User: The target is Cupin 2 conserved barrel domain-containing protein, from bacteria.

Target sequence: MKRFVLTAAALLMASTAWAQDIEREEIRRAAVPGSDTMEVVVFRLTVPVGATIPLHTHPGDEHTVVVTDARAEAPNGNIVEFAVGTPLYFPEGQVHGGLTNVGAAPMVAITTFVVRKGEPLTVLAN

Starting nanobody: QVQLQESGGGLVQAGESLRLSCAASGGTSSRFAMGWFRQAPGKEREFVASILWNGSSFYAMDFVKGRFTISRDNSKNTLYLQMNSLKPEDTAVYYCAADSGENGNGLWGPFDYWGQGTQVTVSS

Folding the sequences together gives this model.
């Protein structure tokens, strides 16, 4: 029973680690010259193996560069193979995400947002 | 402006291979995304695979991964689809597509330019 209990605890810990939050490290936040309503925000996004980026929107445009090779699965089972330097663009209000990292290493991207101040940066979609 | 011409279709037996080609002209940017779609008789056109200039690729999982490989030769502005282990269910008109870059999301479209298609017929 001790081995089974340790195995169960290890499985729970692995399940918890598997569901761990995606990291967003804020690198920069700056005003947009000529605007009092918009800002630029830059994050380093790290998506652990097995983690899923939920479907979501932003209150402005996202310009992202994937800075690692990565392998991801979309909700319909489609497979994306990212090479280093891949540009991604998501216009304001466009639902995107739903990608699960099915690769062998964390996926890292630099995500730049040009968004309205005072609104939640990320709004989950159903 | 951008013109796409597919070639390499034909009649083959089940289990055989074909390589489709698509020559692009009229758009000189290597930054265009390109892709393959197919349409079987009586069915809607469906996505097969797409590829960026840097080799990033996107595959429809259920029927193409492991049998089909998308590639491109940027120096010739030519897209390829290597189709192995062909099955009768792969019978379709195969279309080359390209993204103009206006929206910036090359791997999954929308695709603005289309070829006229090449017929692939796989007999049992």
């Amino acid at each position: 029973m001790k081995r089974f209990v340790l195995t169960a605890a290890a499985l729970l810990m692995a399940s918890t680690a598997w569901a761990q939050d995606i990291e967003r490290e804020e690198i920069r936040r700056a005003a947009v010259p000529g605007s009092d309503t918009m800002e630029v925000v830059v994050f380093r996004l790290t998506v652990p193996v097995g983690a899923t980026i939920p479907l979501h929107t932003h209150p402005g445009d996202e310009h992202t560069v994937v800075v690692t090779d990565a392998r991801a699965e979309a909700p319909n089972g489609n497979i994306v193979e990212f090479a280093v330097g891949t540009p991604l663009y998501f216009p304001e209000g466009q639902v995107h995400g739903g990608l699960t990292n099915v690769g062998a290493a964390p996926m890292v991207a630099i995500t730049t947002f040009v968004v309205r101040k005072g609104e939640p940066l990320t709004v989950l979609a159903n | 402006q951008v013109q796409l011409q597919e070639s390499g279709g034909g009649l083959v037996q089940a289990g055989e291979s074909l390589r489709l080609s698509c020559a692009a002209s009229g758009g000189t940017s290597s930054r265009f995304a390109m892709g393959w779609f197919r349409q079987a008789p009586g069915k809607e056109r469906e996505f097969v695979a797409s590829i960026l200039w840097n080799g990033s690729s996107f595959y429809a999982m259920d029927f193409v991964k492991g049998r089909f490989t998308i590639s491109r030769d940027n120096s010739k502005n030519t897209l390829y689809l290597q189709m192995n282990s062909l099955k009768p269910e792969d019978t379709a008109v195969y279309y080359c597509a390209a993204d103009s870059g206006e929206n910036g999301n090359g791997l999954w479209g929308p695709f603005d330019y289309w070829g006229q298609g090449t017929q692939v017929t796989v007999s049992s």

Reply: All structures and binding outcomes here are computed predictions, not measurements.

User: Numbering each chain sequentially, what does F58K+L107M do to the nanobody? F58 in CDR2 rests against target N78, I79 and V80, while L107 in CDR3 grazes V80 and F82.

Reply: It is predicted to diminish binding sharply, and no reliable pose emerges. Putting charged lysine against a largely nonpolar patch is a plausible cause, though L107M may contribute. The starting design stays.

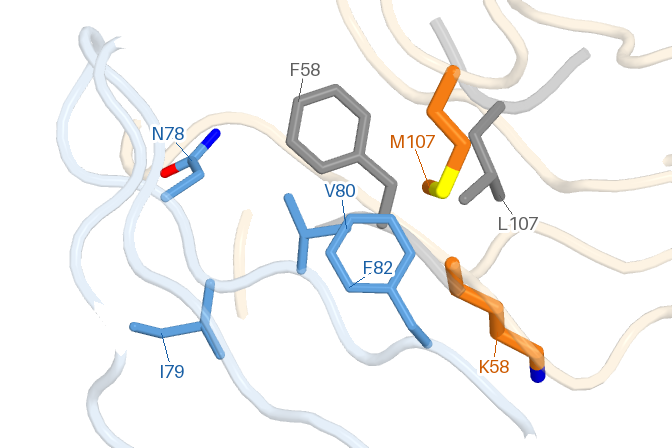
F58K+L107M near target N78, I79, V80 and F82, with old side chains gray, new ones orange and target residues blue. The close-ups each come from a single predicted structure, whose polar contacts are dashed; the description keeps to bonds found in a majority of the models.

User: What about S57R+N103A? S57 pairs backbone to backbone with target E81, and N103 in CDR3 brushes Y89.

Reply: This ranks better and becomes the best design so far. Both contacts persist, while the pose shifts and binder W108 leaves target V80 and F90. Arginine may suit acidic E81, but no salt bridge appears here, so the contacts don't explain the gain.

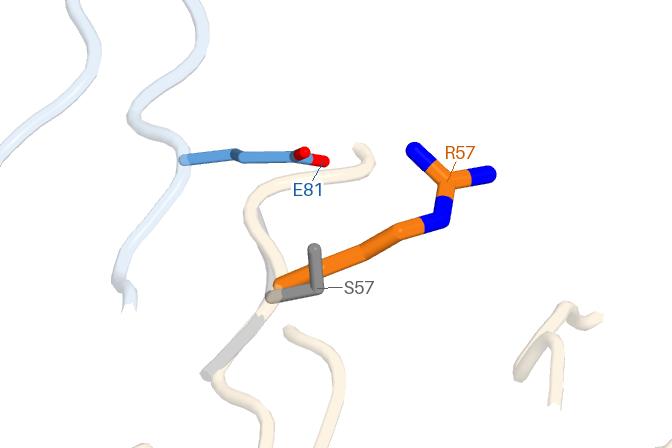
S57R beside target E81.

User: On that design, how does L52V+R57K fare? L52 lightly touches target T86 and P87, and R57 has the E81 backbone bond.

Reply: It ranks far worse and is dropped. K57 keeps the bond, but V52 has no stable contact. The pose moves, and binder N105 and W108 lose their packing against target Y89 and F82, respectively. Even conservative mutations can apparently unsettle CDR3 from a distance.

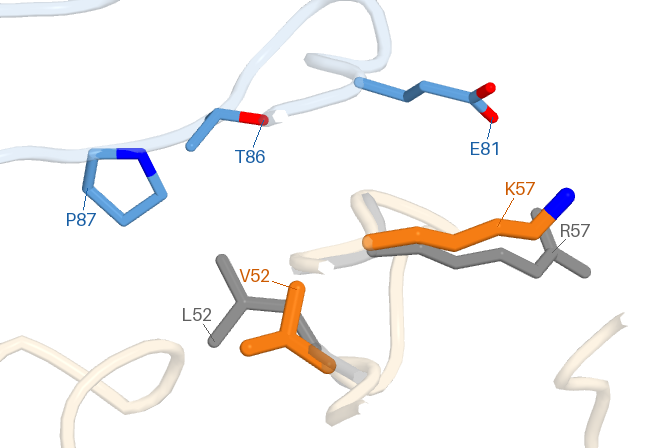
R57K+L52V with target E81, T86 and P87.

User: And Y59F+S100T? Y59 shares a backbone hydrogen bond with target I79, and S100 has no lasting target contact.

Reply: The modelled interface improves, making this the best design so far. F59 keeps the bond and now lies against target I79 and E81. Binder R57 gains a salt bridge to E81, and W108 regains target F90. Losing the hydroxyl may let the ring settle closer, though T100, still out of contact, could help indirectly.

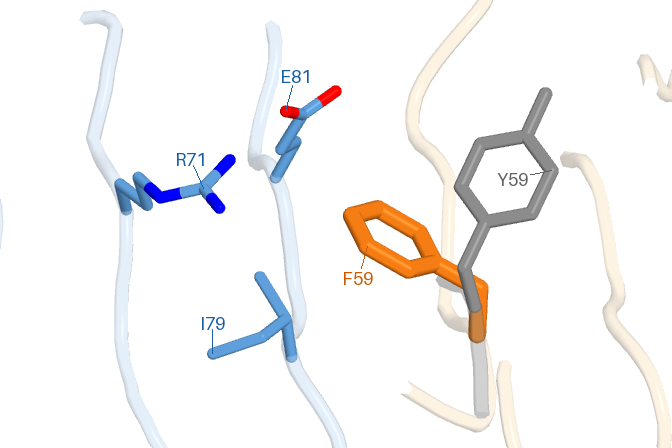
Y59F near target R71, I79 and E81, with the old binder overlaid on the new pose.

User: What happens with R57Y+L107M? R57 has its backbone bond and salt bridge to target E81, and L107 now leans on F82.

Reply: The variant is predicted to bind much more weakly. Y57 keeps the backbone bond and lies against E81, and M107 still meets F82. Binder S56 and M61 gain some contacts, but the salt bridge and F59's packing disappear, which probably costs more.

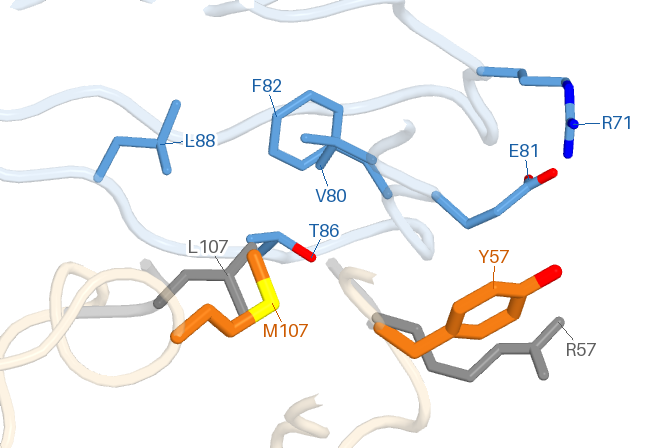
R57Y+L107M among target R71, V80, E81, F82, T86 and L88.

User: How about F59I+W108Q? F59 contacts target I79 and E81, and W108 covers V80, F82, L88 and F90.

Reply: The modelled interface deteriorates badly. I59 retains only the backbone bond, and Q108 just skims V80. A smaller, polar glutamine is probably a poor cover for that hydrophobic patch, although both rings go at once.

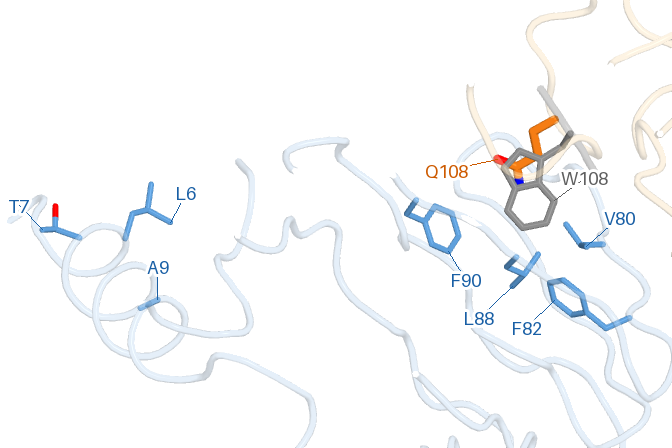
W108Q with target V80, F82, L88 and F90, plus L6, T7 and A9.

User: What of N54S+E102D? N54 in CDR2 hydrogen-bonds to target T86, and E102 grazes Y89.

Reply: It ranks far worse. S54 still bonds to T86 and sits against it, while D102 loses contact. Binder N105 gains a bond to the target Y89 backbone, and W108 loses F90. These modest changes don't explain so large a drop.

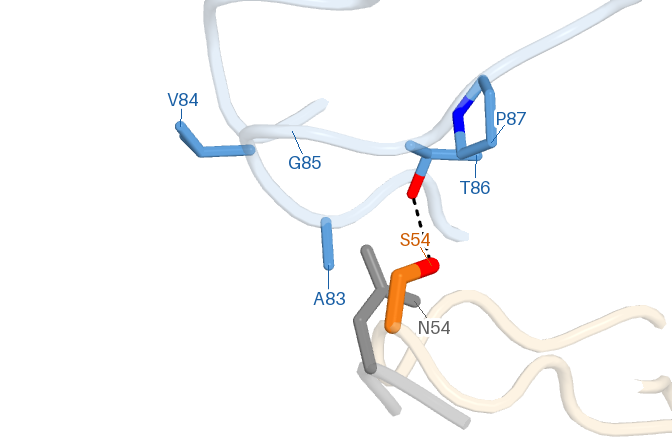
N54S beside the target stretch from A83 to P87.

User: What does G101D+P110H do? Both are in CDR3, where G101 brushes target Y89 and P110 makes no consistent contact.

Reply: It is predicted to boost binding and becomes the best design so far. Neither new residue holds a target contact. However, binder G104 gains a backbone bond with target P87, and N105 meets L88 and bonds to the Y89 backbone, while W108 loses F90. Replacing a glycine and a proline may reshape the loop to fit the target strand.

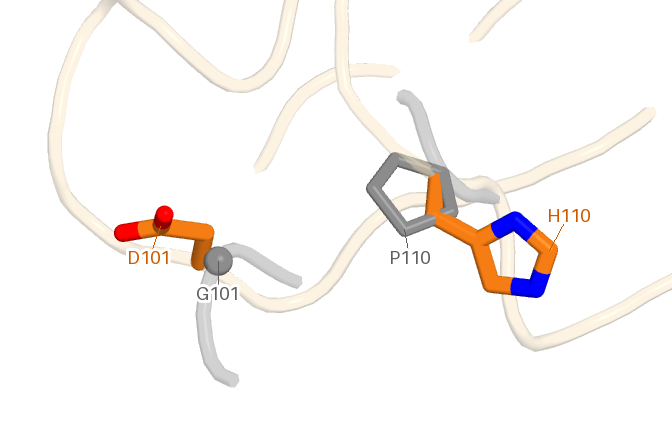
P110H+G101D, with the old binder overlaid on the new pose and no target residue near enough to draw.

User: From there, what about F58I+G104L? F58 lies on target N78, I79 and V80, and G104 has the P87 backbone bond.

Reply: Predicted binding falls steeply, with no dependable pose. Isoleucine lacks the ring's broad face, and leucine may not adopt the backbone shape glycine allows. Either could be responsible.

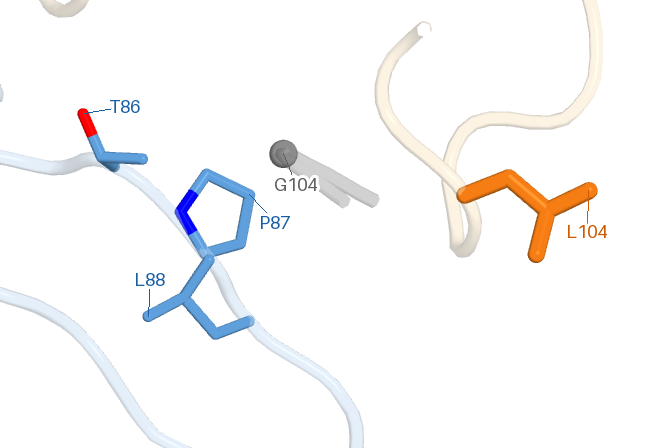
G104L overlaid on the earlier design's pose, near target T86, P87 and L88.

User: And N54Y+F58I? N54 bonds to target T86, and F58 spans N78 to V80.

Reply: This ranks far worse. Y54 trades the hydrogen bond for contact with target P87, and I58 reaches only V80. In the shifted pose, binder L107 gains target F82, but G104 loses P87 and W108 loses L88. Hydrophobicity alone seems insufficient at position 58.

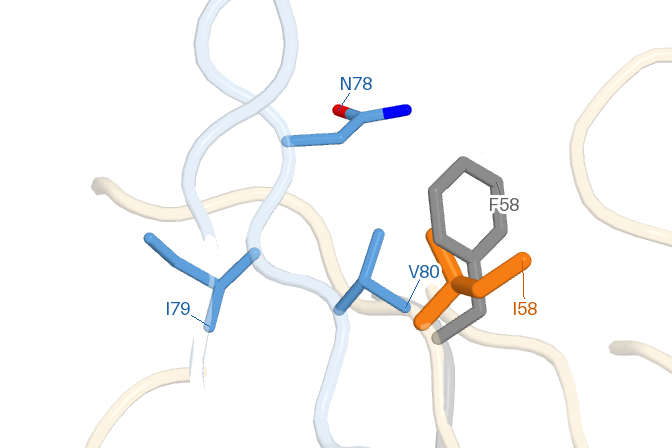
F58I against target N78, I79 and V80.

User: How does E102D+G104R fare? E102 now brushes target P87, to which G104 is backbone-bonded.

Reply: The modelled interface deteriorates greatly. Neither new residue keeps a stable contact, so the P87 bond is gone. That fits a need for glycine at 104, but E102D also appears in an earlier losing variant.

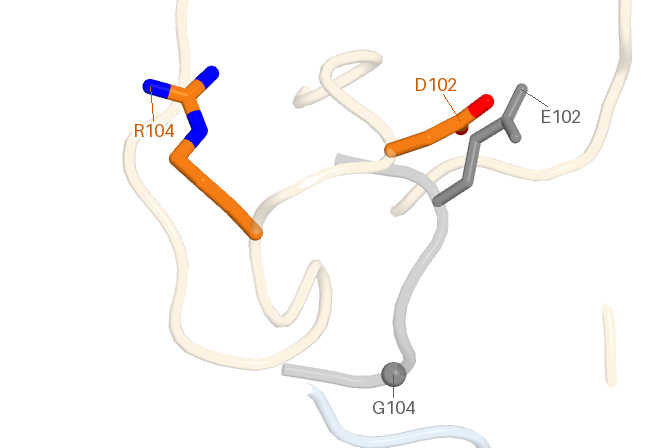
G104R+E102D, with the old binder overlaid on the new pose and no target residue within drawing range.

User: What about N54M+G55D? N54 has its bond to target T86, and G55 lightly touches A83.

Reply: The pair is predicted to diminish binding severely, leaving the pose uncertain. Methionine cannot replace the amide's hydrogen bonding, and aspartate may strain or crowd this CDR2 turn.

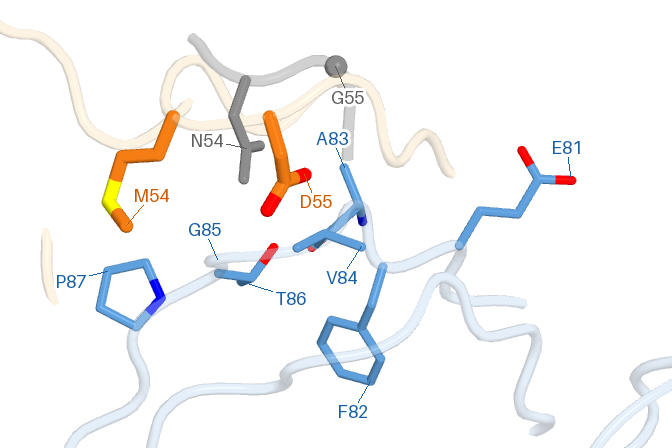
N54M+G55D overlaid on the earlier design's pose, along target E81 to P87.

User: And F58I+A103Q? F58 covers target N78 to V80, while A103 grazes P87 and Y89.

Reply: It ranks far worse, without a trustworthy pose. F58I fares badly with each different partner, which points toward the lost ring, though it is never tested alone.

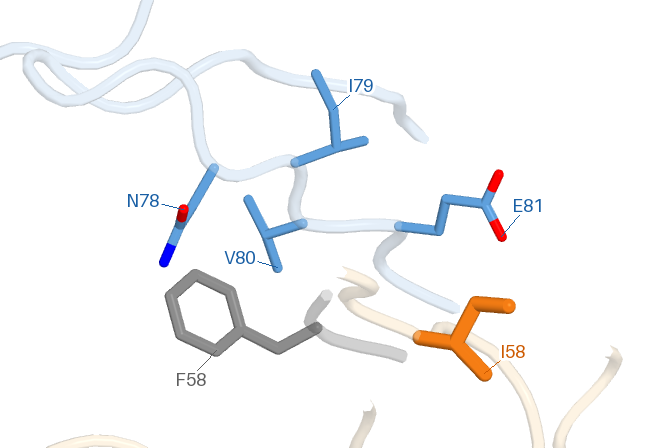
F58I overlaid on the earlier design's pose, beside target N78 to E81.

User: What does W53F+F58Y do? W53 rests on target P87, and F58 on N78 to V80.

Reply: It ranks about the same, so the best design so far stays. Y58 preserves the packing and adds hydrogen bonds to target N76 and N78, while F53 only skims P87. Position 58 seems to accept either ring, and a gain there might be offset at 53.

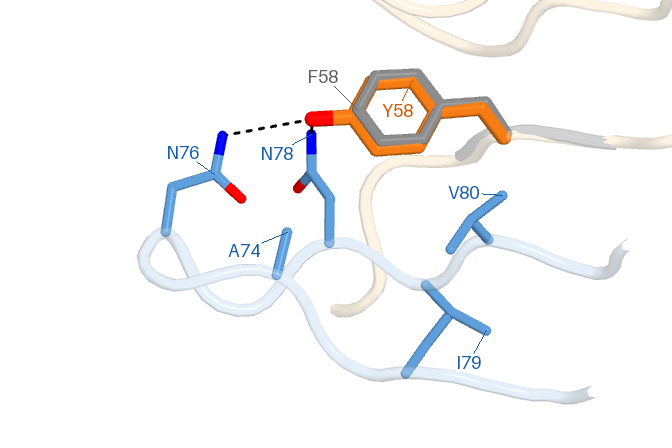
F58Y with target A74, N76, N78, I79 and V80.

User: How about R57N+E102W? R57 holds target E81 by backbone and salt bridge, and E102 brushes P87.

Reply: The variant is predicted to bind far more weakly. Neutral N57 keeps only the backbone bond, and W102 still hardly reaches P87. As the pose shifts, binder F58 and F59 lose their packing on target I79, and F58 moves from N78 toward F82. New contacts from binder L107 and W108 apparently cannot compensate.

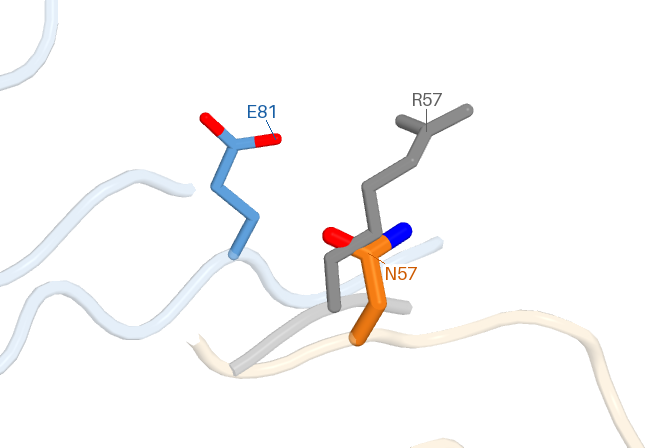
R57N beside target E81.

User: What happens with S56P+N105Q? S56 touches target F82 and bonds to T86 and the A83 backbone. N105 lies against L88 and Y89, bonding to the latter's backbone.

Reply: It ranks far worse, and no credible pose forms. Proline removes serine's hydroxyl and constrains the turn, while the longer glutamine may misplace its amide. Both hydrogen-bonding sites are probably disturbed.

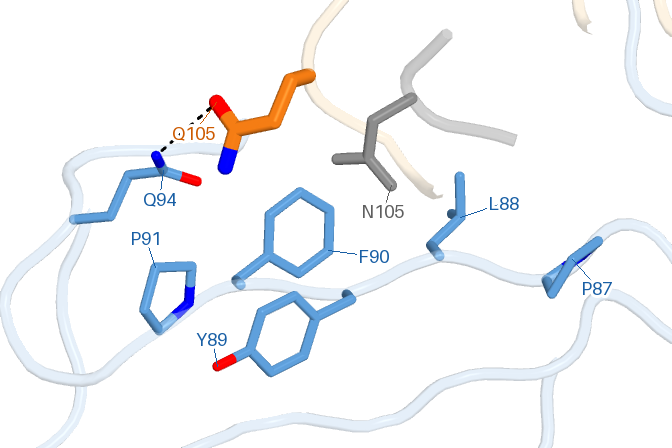
N105Q near target P87 to P91 and Q94.

User: And G55L+L107M? G55 just reaches target A83, and L107 now only grazes V80.

Reply: Predicted binding drops sharply, with the pose unresolved. Such faint contacts explain little. The turn may need glycine at 55, but L107M also recurs in losing variants.

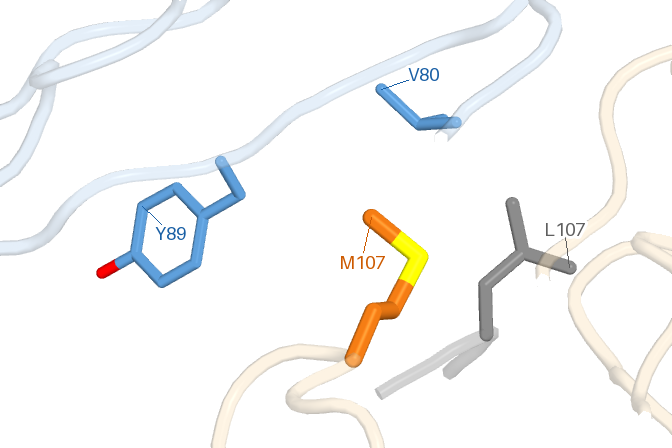
L107M overlaid on the earlier design's pose, near target V80 and Y89.

User: What about R57T+F59Y? R57 is salt-bridged to target E81, F59 lies against I79 and E81, and both make backbone bonds.

Reply: The modelled interface deteriorates markedly. Those backbone bonds survive, but the salt bridge and ring packing vanish. Binder W108 gains target V80, while G104 loses its P87 bond. Backbone pairing seems to work best with side-chain support.

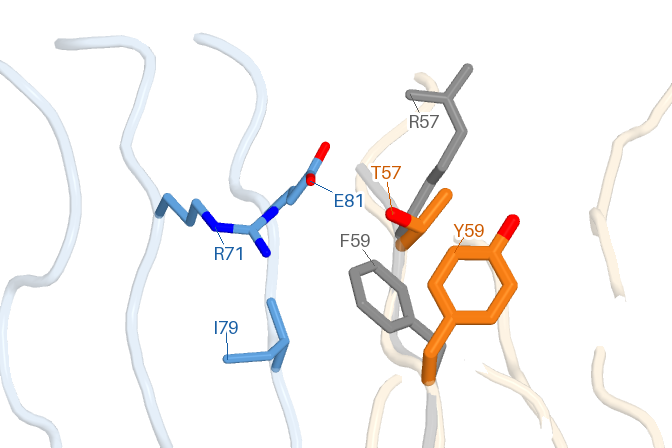
F59Y+R57T near target R71, I79 and E81.

User: Which design is best overall?

Reply: It carries S57R+Y59F+S100T+G101D+N103A+P110H, ranks far better than the start and has a confidently predicted interface.

Final nanobody: QVQLQESGGGLVQAGESLRLSCAASGGTSSRFAMGWFRQAPGKEREFVASILWNGSRFFAMDFVKGRFTISRDNSKNTLYLQMNSLKPEDTAVYYCAADTDEAGNGLWGHFDYWGQGTQVTVSS

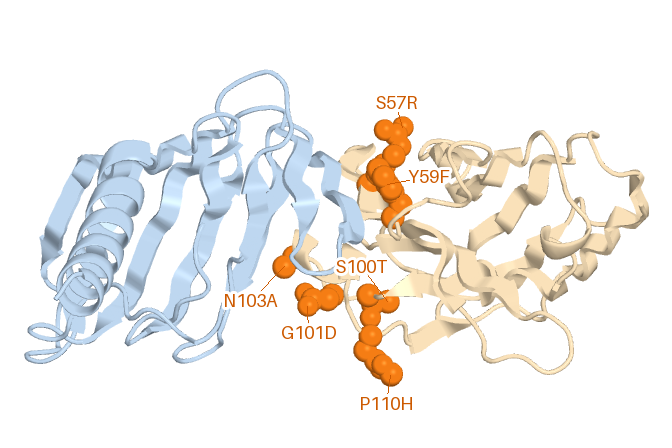
The final complex, with the target pale blue, the binder pale orange and side chains that differ from the start as orange spheres.

User: What does this target want from a binder?

Reply: The predictions favor backbone pairing with its exposed strands, supported by fitted side chains. In CDR2, they favor arginine at 57 for target E81, phenylalanine or tyrosine at 58 over N78 to V80, and phenylalanine at 59 against I79 and E81. Small, polar N54 and S56 supply hydrogen bonds around target T86, and W53 covers P87.

In CDR3, they favor glycine at 104 for target P87, asparagine at 105 for the Y89 backbone, and tryptophan at 108 over hydrophobic F82 and L88. D101 and H110 may help through loop shape.

They argue against removing the rings at 58, 59 or 108, adding side chains at 55 or 104, or replacing N54 or R57, even conservatively. L107M and E102D also appear only in losing variants. Because every mutation comes paired with another, each single-position preference remains an inference.